Scientist: The target is a MarR-type helix-turn-helix protein from Cellvibrionales, and the starting design is an 87-residue minibinder.

Target: MARTNKRAKDNITEEAFQKLLDSPPPASLLPLTLNAFYWVDDSLQNLLKKNGWPNITRLQSQVLTCIDYGLIRTADIARHGGVSRQVVNRSVNELVNLGFLELTPDPDDKRAKVIEPTEEGKRIVLCALESLNEIEKVLAERIGADKLKLLRDILEMPRGAPLE

Starting binder: SQEEKAQRALNLLLYLQILYQRYLEEDDDEDEDEAEEESEELDEVARQFWKALSRGNYDKAKKIAEKYKDASPPVRNLAKVVEHNLN

This is the structural model for those sequences.
Amino acid sequence: MARTNKRAKDNITEEAFQKLLDSPPPASLLPLTLNAFYWVDDSLQNLLKKNGWPNITRLQSQVLTCIDYGLIRTADIARHGGVSRQVVNRSVNELVNLGFLELTPDPDDKRAKVIEPTEEGKRIVLCALESLNEIEKVLAERIGADKLKLLRDILEMPRGAPLE
Amino acid sequence: SQEEKAQRALNLLLYLQILYQRYLEEDDDEDEDEAEEESEELDEVARQFWKALSRGNYDKAKKIAEKYKDASPPVRNLAKVVEHNLN
């Protein structure tokens, strides 16, 4: 029951949707950046699969990246990634089942666990980093090294705080 | 051209995906499991369209759109975008 009212009121009305079909807005940074992200992410998953690794979800990849960055507790990973602790816990358990992570007792809190990568976990992260380098080499070949460098330089420019 | 039509479909499709995800996140409903399931379905279908369109597999994109033509409004509307621009 609760979801029905929200979906009915918050869905785009048929009239508003028809206007979008007839007169779509020009491409903005939002769909453009999402499209580019999908391209990089799809390429990464294809290269991981080509090297014999299982498919890794976007959230699982974020968790592995956080752990590679040195975050060893779900609360810290959730805060860094802007997602709930329950979502992080689910992804961590999936990665443990895949053999990429392990949970060990927290020496400072006997009821808590810390997350550590396994040797296989370290190997998939290294393969992912190598794959990302290859993806950029291929993109440079396709669009030109100068254009890719300009894009990287622009994306690295400080943007200030998000608008309030 | 078919490539131009596909690009227009992709831009609108991804715009709608972002918009609908914001509606799902702003839901004051306490049932987070249902919102998460709907969000995951929207992402999965949007990704299927993205893969087909970005690879030039327009027949596949049309088949995906036919599969979801009777789905709920978020997913159905993604399918309508693809049908509208590719036909």
């Amino acid at each position: 029951m609760a979801r029905t009212n929200k979906r009915a009121k918050d869905n785009i009305t048929e009239e508003a949707f028809q206007k979008l079909l007839d007169s779509p807005p020009p491409a903005s940074l939002l769909p453009l950046t999402l499209n580019a992200f999908y391209w990089v992410d799809d390429s990464l998953q294809n290269l991981l699969k080509k090297n014999g690794w299982p498919n890794i979800t976007r959230l699982q990849s974020q968790v592995l990246t956080c752990i590679d960055y040195g975050l060893i507790r779900t609360a810290d990973i959730a805060r860094h990634g802007g997602v709930s602790r329950q979502v992080v816990n689910r992804s961590v358990n999936e990665l443990v089942n895949l053999g990429f992570l392990e949970l060990t007792p927290d020496p400072d809190d006997k009821r808590a666990k810390v997350i550590e990568p396994t040797e296989e976990g370290k190997r998939i992260v290294l393969c992912a980093l190598e794959s990302l380098n290859e993806i950029e080499k291929v993109l440079a070949e396709r669009i030109g090294a100068d254009k890719l460098k300009l894009l990287r330089d622009i994306l690295e420019m400080p943007r200030g705080a998000p608008l309030e | 051209s078919q490539e131009e039509k596909a690009q227009r479909a992709l831009n609108l499709l991804l715009y709608l995906q972002i918009l609908y995800q914001r509606y799902l996140e702003e839901d004051d409903d306490e049932d987070e499991d249902e919102a998460e399931e709907e969000s995951e379905e929207l992402d999965e279908v949007a990704r299927q369209f993205w893969k087909a369109l970005s690879r030039g597999n327009y027949d596949k994109a049309k088949k995906i759109a036919e599969k979801y033509k009777d789905a709920s409004p978020p997913v159905r509307n993604l399918a309508k975008v693809v049908e509208h621009n590719l036909n």

Where does the binder sit?

Colleague: Its first helix lies along a hydrophobic stretch of the target, from Ile12 and Phe17 to Leu34 and Tyr38, flanked by its second and fourth helices. All structures and binding effects here come from prediction, not laboratory testing.

Scientist: Binder Trp50 hydrogen-bonds to target Asn35 and rests against Tyr38, Trp39 and Asp42. Does Trp50His bind less or more avidly than the start?

Colleague: Far less avidly, the prediction says, and no reliable pose emerges. The smaller ring probably cannot cover that aromatic patch.

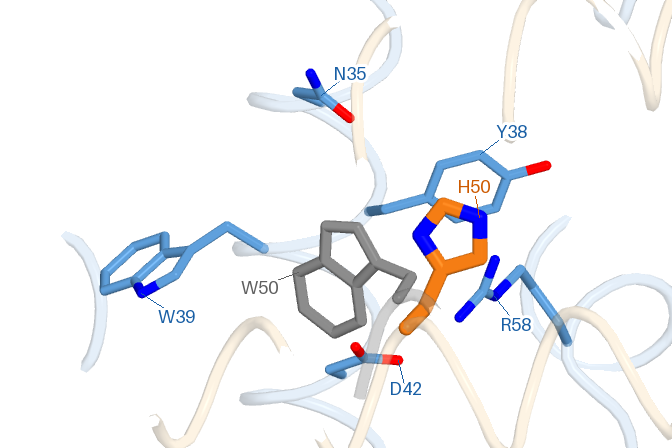
Trp50His near target Asn35, Tyr38, Trp39 and Asp42, with the old side chain gray, the new orange and target residues blue. Here and below, any dashes link polar atoms that lie close in one sampled model; some don't hold up in repeat predictions, and the text doesn't count them.

Scientist: Consider Glu32Asp, where the binder has no lasting target contact. Does it raise, lower or preserve binding?

Colleague: It roughly preserves predicted binding. Aspartate finds no steady partner either, and the start remains the running best.

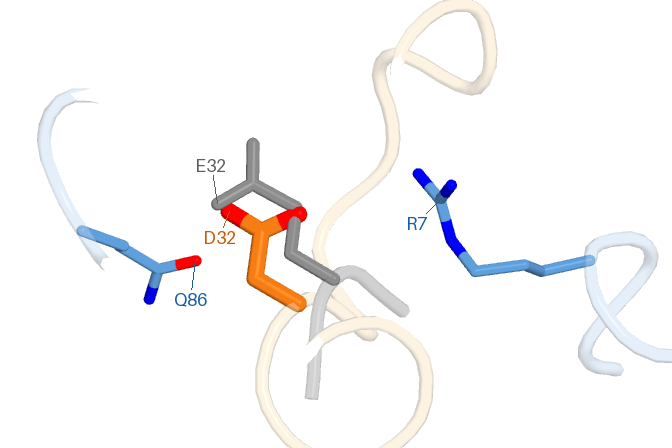
Glu32Asp with target Arg7 and Gln86.

Scientist: Binder Tyr20 touches target Ile12, Lys51 pairs with target Asp42, and Asn85 has no steady partner. Is it true that Tyr20Glu/Lys51Arg/Asn85Phe binds more poorly?

Colleague: No, it is predicted to bind more strongly and becomes the running best. Glu20 adds a hydrogen bond to the target's Ile12 backbone, Arg51 keeps the salt bridge, and Phe85 reaches target Pro24. Either new contact could help, but the mutations are not separated.

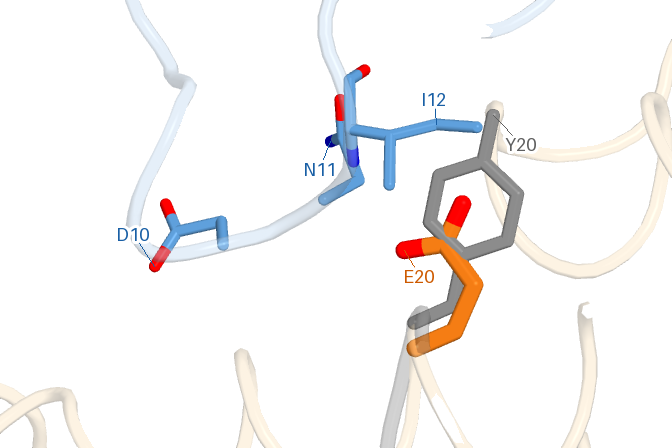
Tyr20Glu beside target Asp10, Asn11 and Ile12.

Scientist: Binder Glu26 sits in a loop without steady contact, and Asp33 grazes target Gln86. Is Glu26Ala/Asp33Leu a weaker or stronger binder?

Colleague: Stronger in the model, so both mutations carry forward. Ala26 stays free, while Leu33 lies against target Gln86, Val87 and Arg90. Binder Glu32 and Glu37 also engage target Ser84 and Arg90. Nonpolar packing may settle this end of the second helix, though Ala26 could contribute.

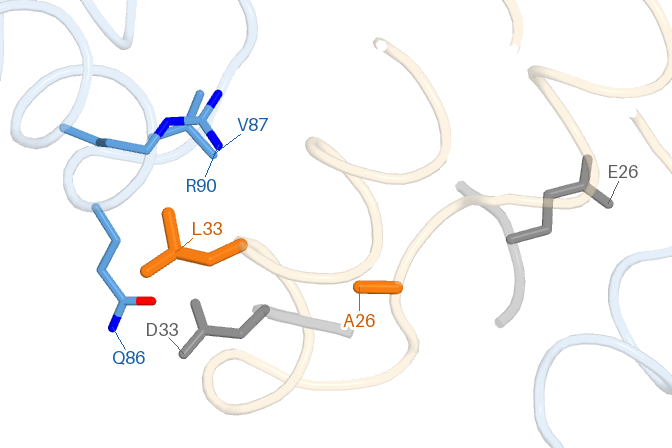
Glu26Ala/Asp33Leu with target Gln86, Val87 and Arg90.

Scientist: Besides that leucine, binder Asp27 pairs with target Lys6, and Lys80 leans on target Phe17. What does Asp27Asn/Leu33Gln/Lys80Phe do to binding?

Colleague: It lowers predicted binding. Asn27 trades the salt bridge for a hydrogen bond to target Asp10, and Phe80 touches target Phe17 and Leu21. Gln33 loses its grip, and the Glu32 and Glu37 contacts vanish. That fits a need for nonpolar packing at 33, without isolating it.

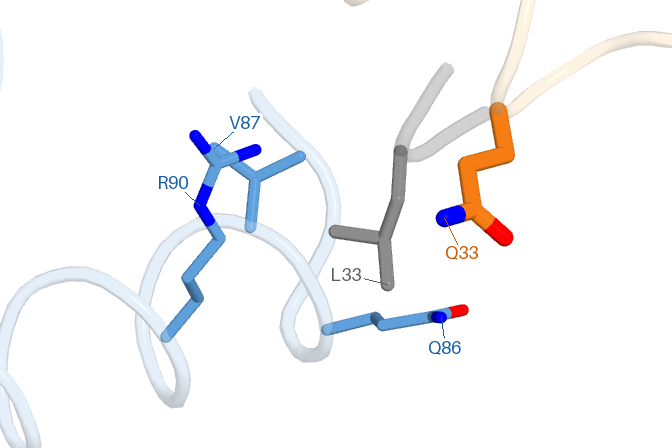
Leu33Gln near target Gln86, Val87 and Arg90.

Scientist: Binder Asn77 rests on target Phe17. Would Asn77His bind more poorly than the running best?

Colleague: No, predicted binding is comparable, and it is not kept. Histidine adds a hydrogen bond to target Glu14, but binder Leu16 loses target Ile12, perhaps offsetting it.

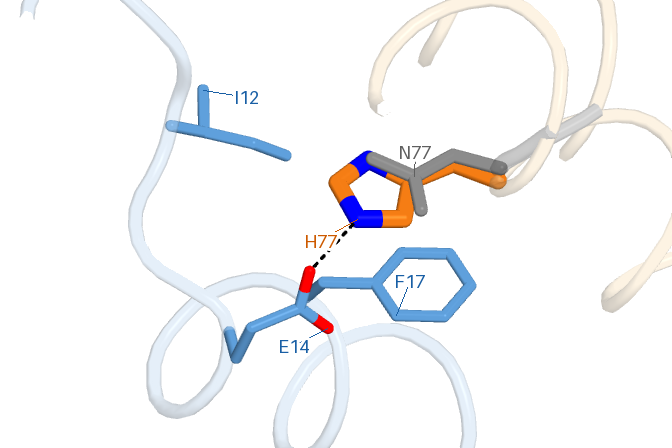
Asn77His among target Ile12, Glu14 and Phe17.

Scientist: Binder Ile18 contacts target Leu30 and Leu34, and Trp50 still covers the aromatic patch. Does Ile18Tyr/Trp50His bind less or more avidly?

Colleague: Less avidly, by the prediction. Tyr18 keeps only Leu30. His50 now has a pose, bonding to target Asn35 and touching Tyr38 and Trp39, but misses Asp42. Poorer packing at either position could be responsible.

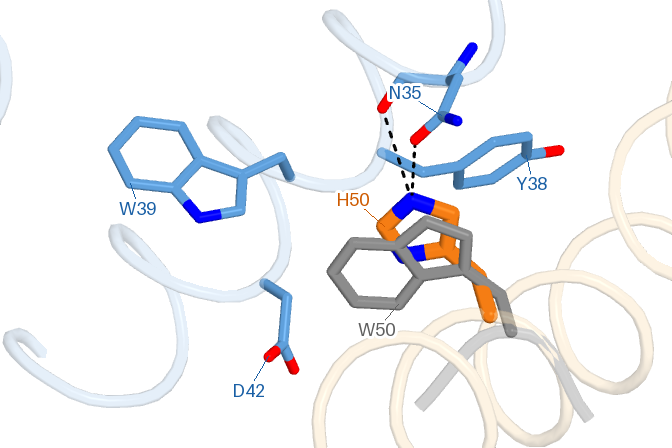
Trp50His against target Asn35, Tyr38, Trp39 and Asp42.

Scientist: Consider Tyr15Leu, where the binder's ring spans target Leu20, Pro25 and Leu30. Does binding rise, fall or hold?

Colleague: Predicted binding falls. Leucine exchanges those partners for target Pro31, suggesting that it lacks the reach to bridge them.

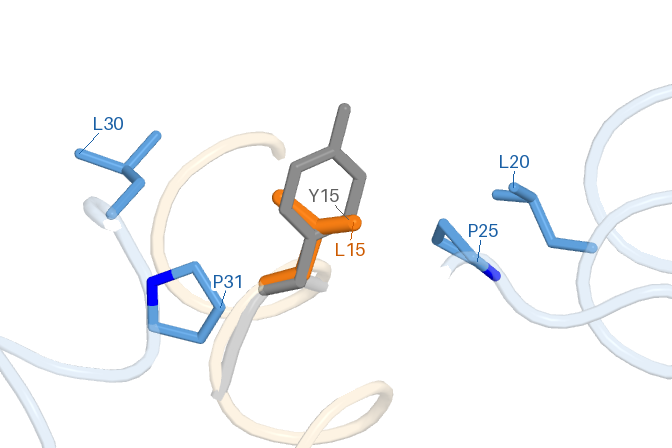
Tyr15Leu among target Leu20, Pro25, Leu30 and Pro31.

Scientist: Binder Leu14 nestles among target Pro31, Leu34, Asn35 and Tyr38. Is it true that Leu14Phe binds more poorly?

Colleague: Yes, according to the model. The partners are unchanged, so contacts alone do not explain it. The rigid ring may fit less comfortably.

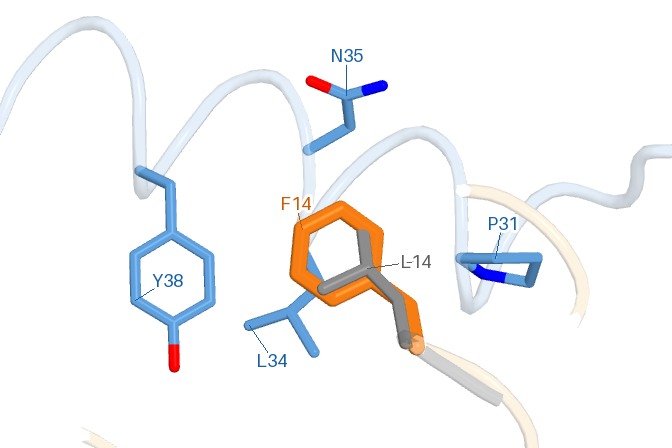
Leu14Phe among target Pro31, Leu34, Asn35 and Tyr38.

Scientist: Binder Leu16 touches target Ile12 and Phe17, Ile18 meets target Leu30 and Leu34, and Arg51 pairs with target Asp42. Is Leu16Phe/Ile18Leu/Arg51Phe weaker or stronger?

Colleague: Much weaker, as computed. Phe16 shifts from target Ile12 to Leu20, Leu18 keeps its partners, and Phe51 touches Asp42 without a salt bridge. The binder also loses its hold on target Pro25. Both added bulk and lost charge are plausible causes.

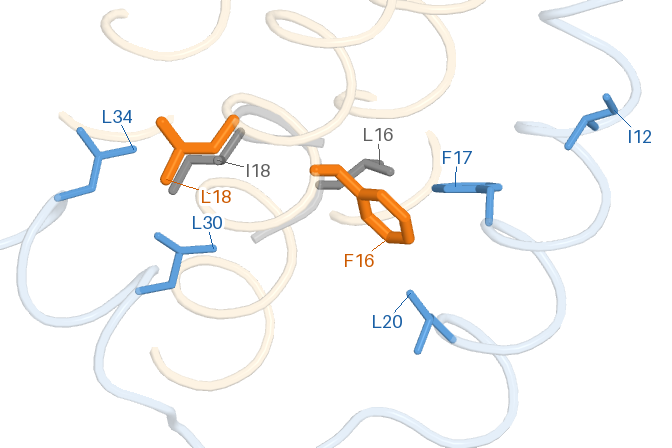
Leu16Phe/Ile18Leu with target Ile12, Phe17, Leu20, Leu30 and Leu34.

Scientist: Binder Glu34, Arg47 and Arg55 form salt bridges with target Arg3, Asp41 and Asp42, respectively. Arg47 also lies on target Tyr38, near the like-charged Arg58. How does Glu34Trp/Arg47Lys/Arg55His affect binding?

Colleague: It sharply lowers predicted binding. Lys47 retains Tyr38 and Asp41, but Trp34 merely rests on target Arg3 and Arg7, and His55 has no steady partner. The lost charge pairs are likely contributors.

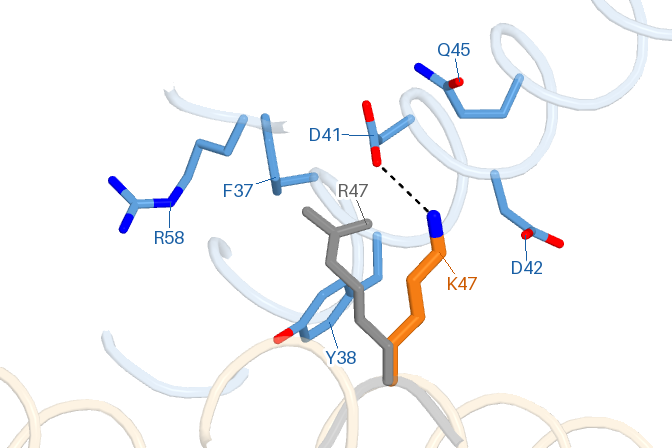
Arg47Lys near target Tyr38, Asp41 and Arg58.

Scientist: Back to binder Leu16, on target Ile12 and Phe17, and Ile18, on target Leu30 and Leu34. Does Leu16Gly/Ile18Met bind more poorly?

Colleague: Yes, far more poorly in the prediction. Gly16 only brushes target Phe17 and Leu20, and Met18 loses Leu34. Glycine probably leaves a gap and may loosen the helix, though methionine could share the cost.

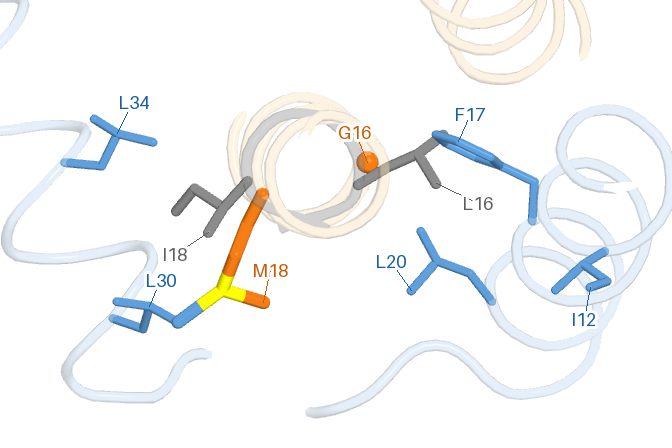
Leu16Gly/Ile18Met with target Ile12, Phe17, Leu20, Leu30 and Leu34.

Scientist: Binder Leu12 sits against target Leu20 and Leu21, Glu32 hydrogen-bonds to target Ser84, and Glu38 pairs with target Arg7. Does Leu12Asn/Glu32Lys/Glu38Ser bind less or more avidly?

Colleague: It is expected to bind far less avidly, and the model cannot place it confidently. A polar amide against leucines could be costly, as could removing acids that face a basic surface.

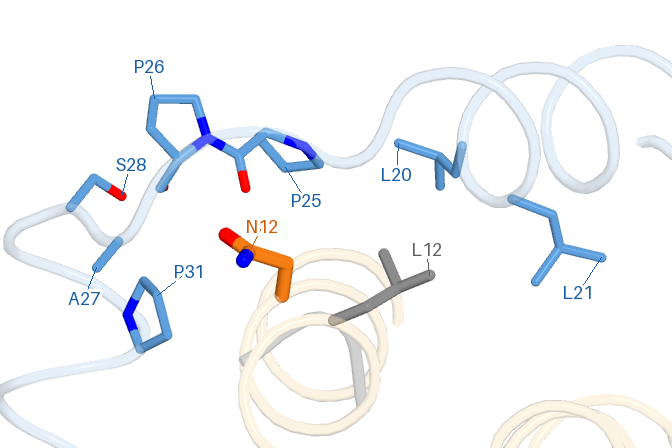
Leu12Asn overlaid on the earlier design's pose, near target Leu20, Leu21 and Pro25.

Scientist: Consider Ile18Tyr/Asp43Glu. Binder Ile18 contacts target Leu30 and Leu34, while Asp43 hydrogen-bonds to target Tyr38 and pairs with Arg58. Is binding raised, lowered or preserved?

Colleague: About preserved in the model, so the running best stands. Tyr18 again loses Leu34. Glu43 gives up the hydrogen bond but packs against Arg58, keeping the salt bridge. The mutations could be neutral or could cancel.

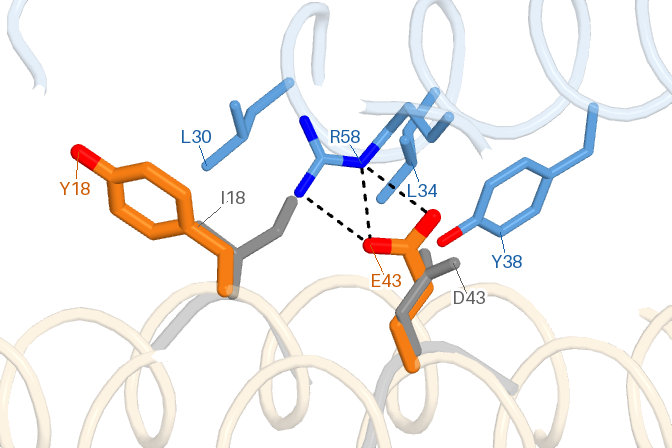
Ile18Tyr/Asp43Glu with target Leu30, Leu34, Tyr38 and Arg58.

Scientist: Binder Ala46 skims target Tyr38, and Arg51 pairs with target Asp42. Is it true that Ala46Lys/Arg51Gly binds more poorly?

Colleague: Yes, predicted binding is far poorer, with no dependable pose. Lysine may crowd Tyr38, while glycine cannot form the salt bridge and tends to destabilize helices.

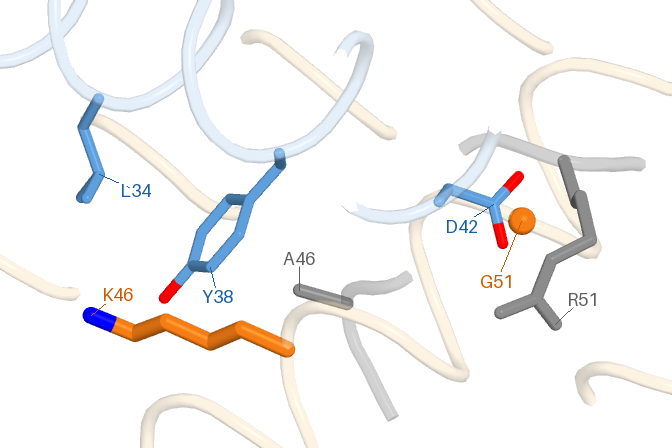
Ala46Lys/Arg51Gly near target Leu34, Tyr38 and Asp42.

Scientist: Take Asp43Glu alone, at the binder's contact with target Tyr38 and Arg58. Does it bind less or more avidly?

Colleague: More avidly, the model predicts, making it the running best. Glu43 keeps only the Arg58 salt bridge, while binder Glu36 also pairs with Arg58 and Gln17 packs against Tyr38. The longer side chain may let its neighbors settle better. This suggests that Ile18Tyr cancelled the benefit earlier.

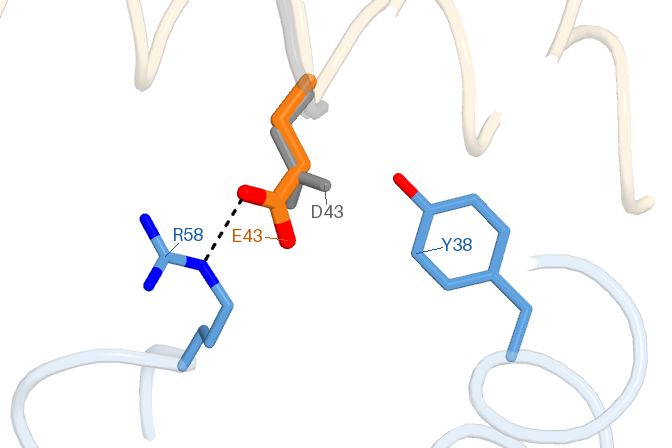
Asp43Glu beside target Tyr38 and Arg58.

Scientist: Which design is best overall?

Colleague: That last mutant, carrying Tyr20Glu/Glu26Ala/Asp33Leu/Asp43Glu/Lys51Arg/Asn85Phe. It is predicted to bind far better than the start, with a confidently modelled interface.

Final binder: SQEEKAQRALNLLLYLQILEQRYLEADDDEDELEAEEESEELEEVARQFWRALSRGNYDKAKKIAEKYKDASPPVRNLAKVVEHFLN

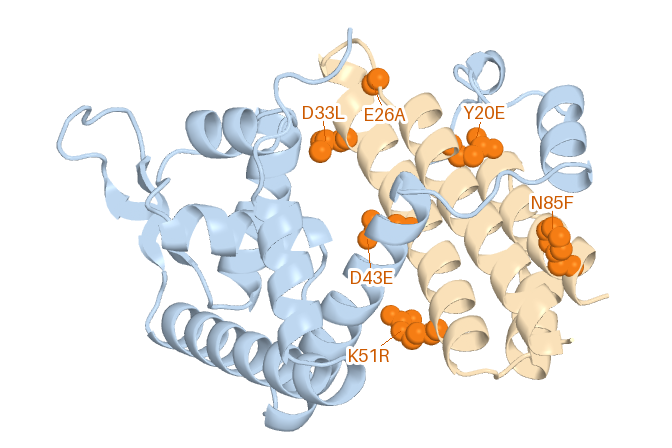
The final complex, with the target pale blue, the binder pale orange and side chains differing from the start as orange spheres.

Scientist: What does this target want from a binder?

Colleague: The predictions favor a closely fitted hydrophobic face on the binder's first helix: leucines at 12, 14 and 16, tyrosine at 15 and isoleucine at 18. They favor tryptophan at 50 for the target's aromatic patch and, on evidence from combined mutations, leucine at 33 against target Val87 and phenylalanine at 85 against target Pro24.

Around that core, they favor complementary charges: binder glutamates at 34, 38 and 43 facing target Arg3, Arg7 and Arg58, and basic residues at 47, 51 and 55 facing target Asp41 and Asp42.

They argue against shrinking Tyr15 or Trp50 and against aromatic rings at 14 or 18. Less certainly, they discourage glycine in the contact helices, polar replacements for packed leucines, a long side chain at 46 and removal of the surrounding salt bridges.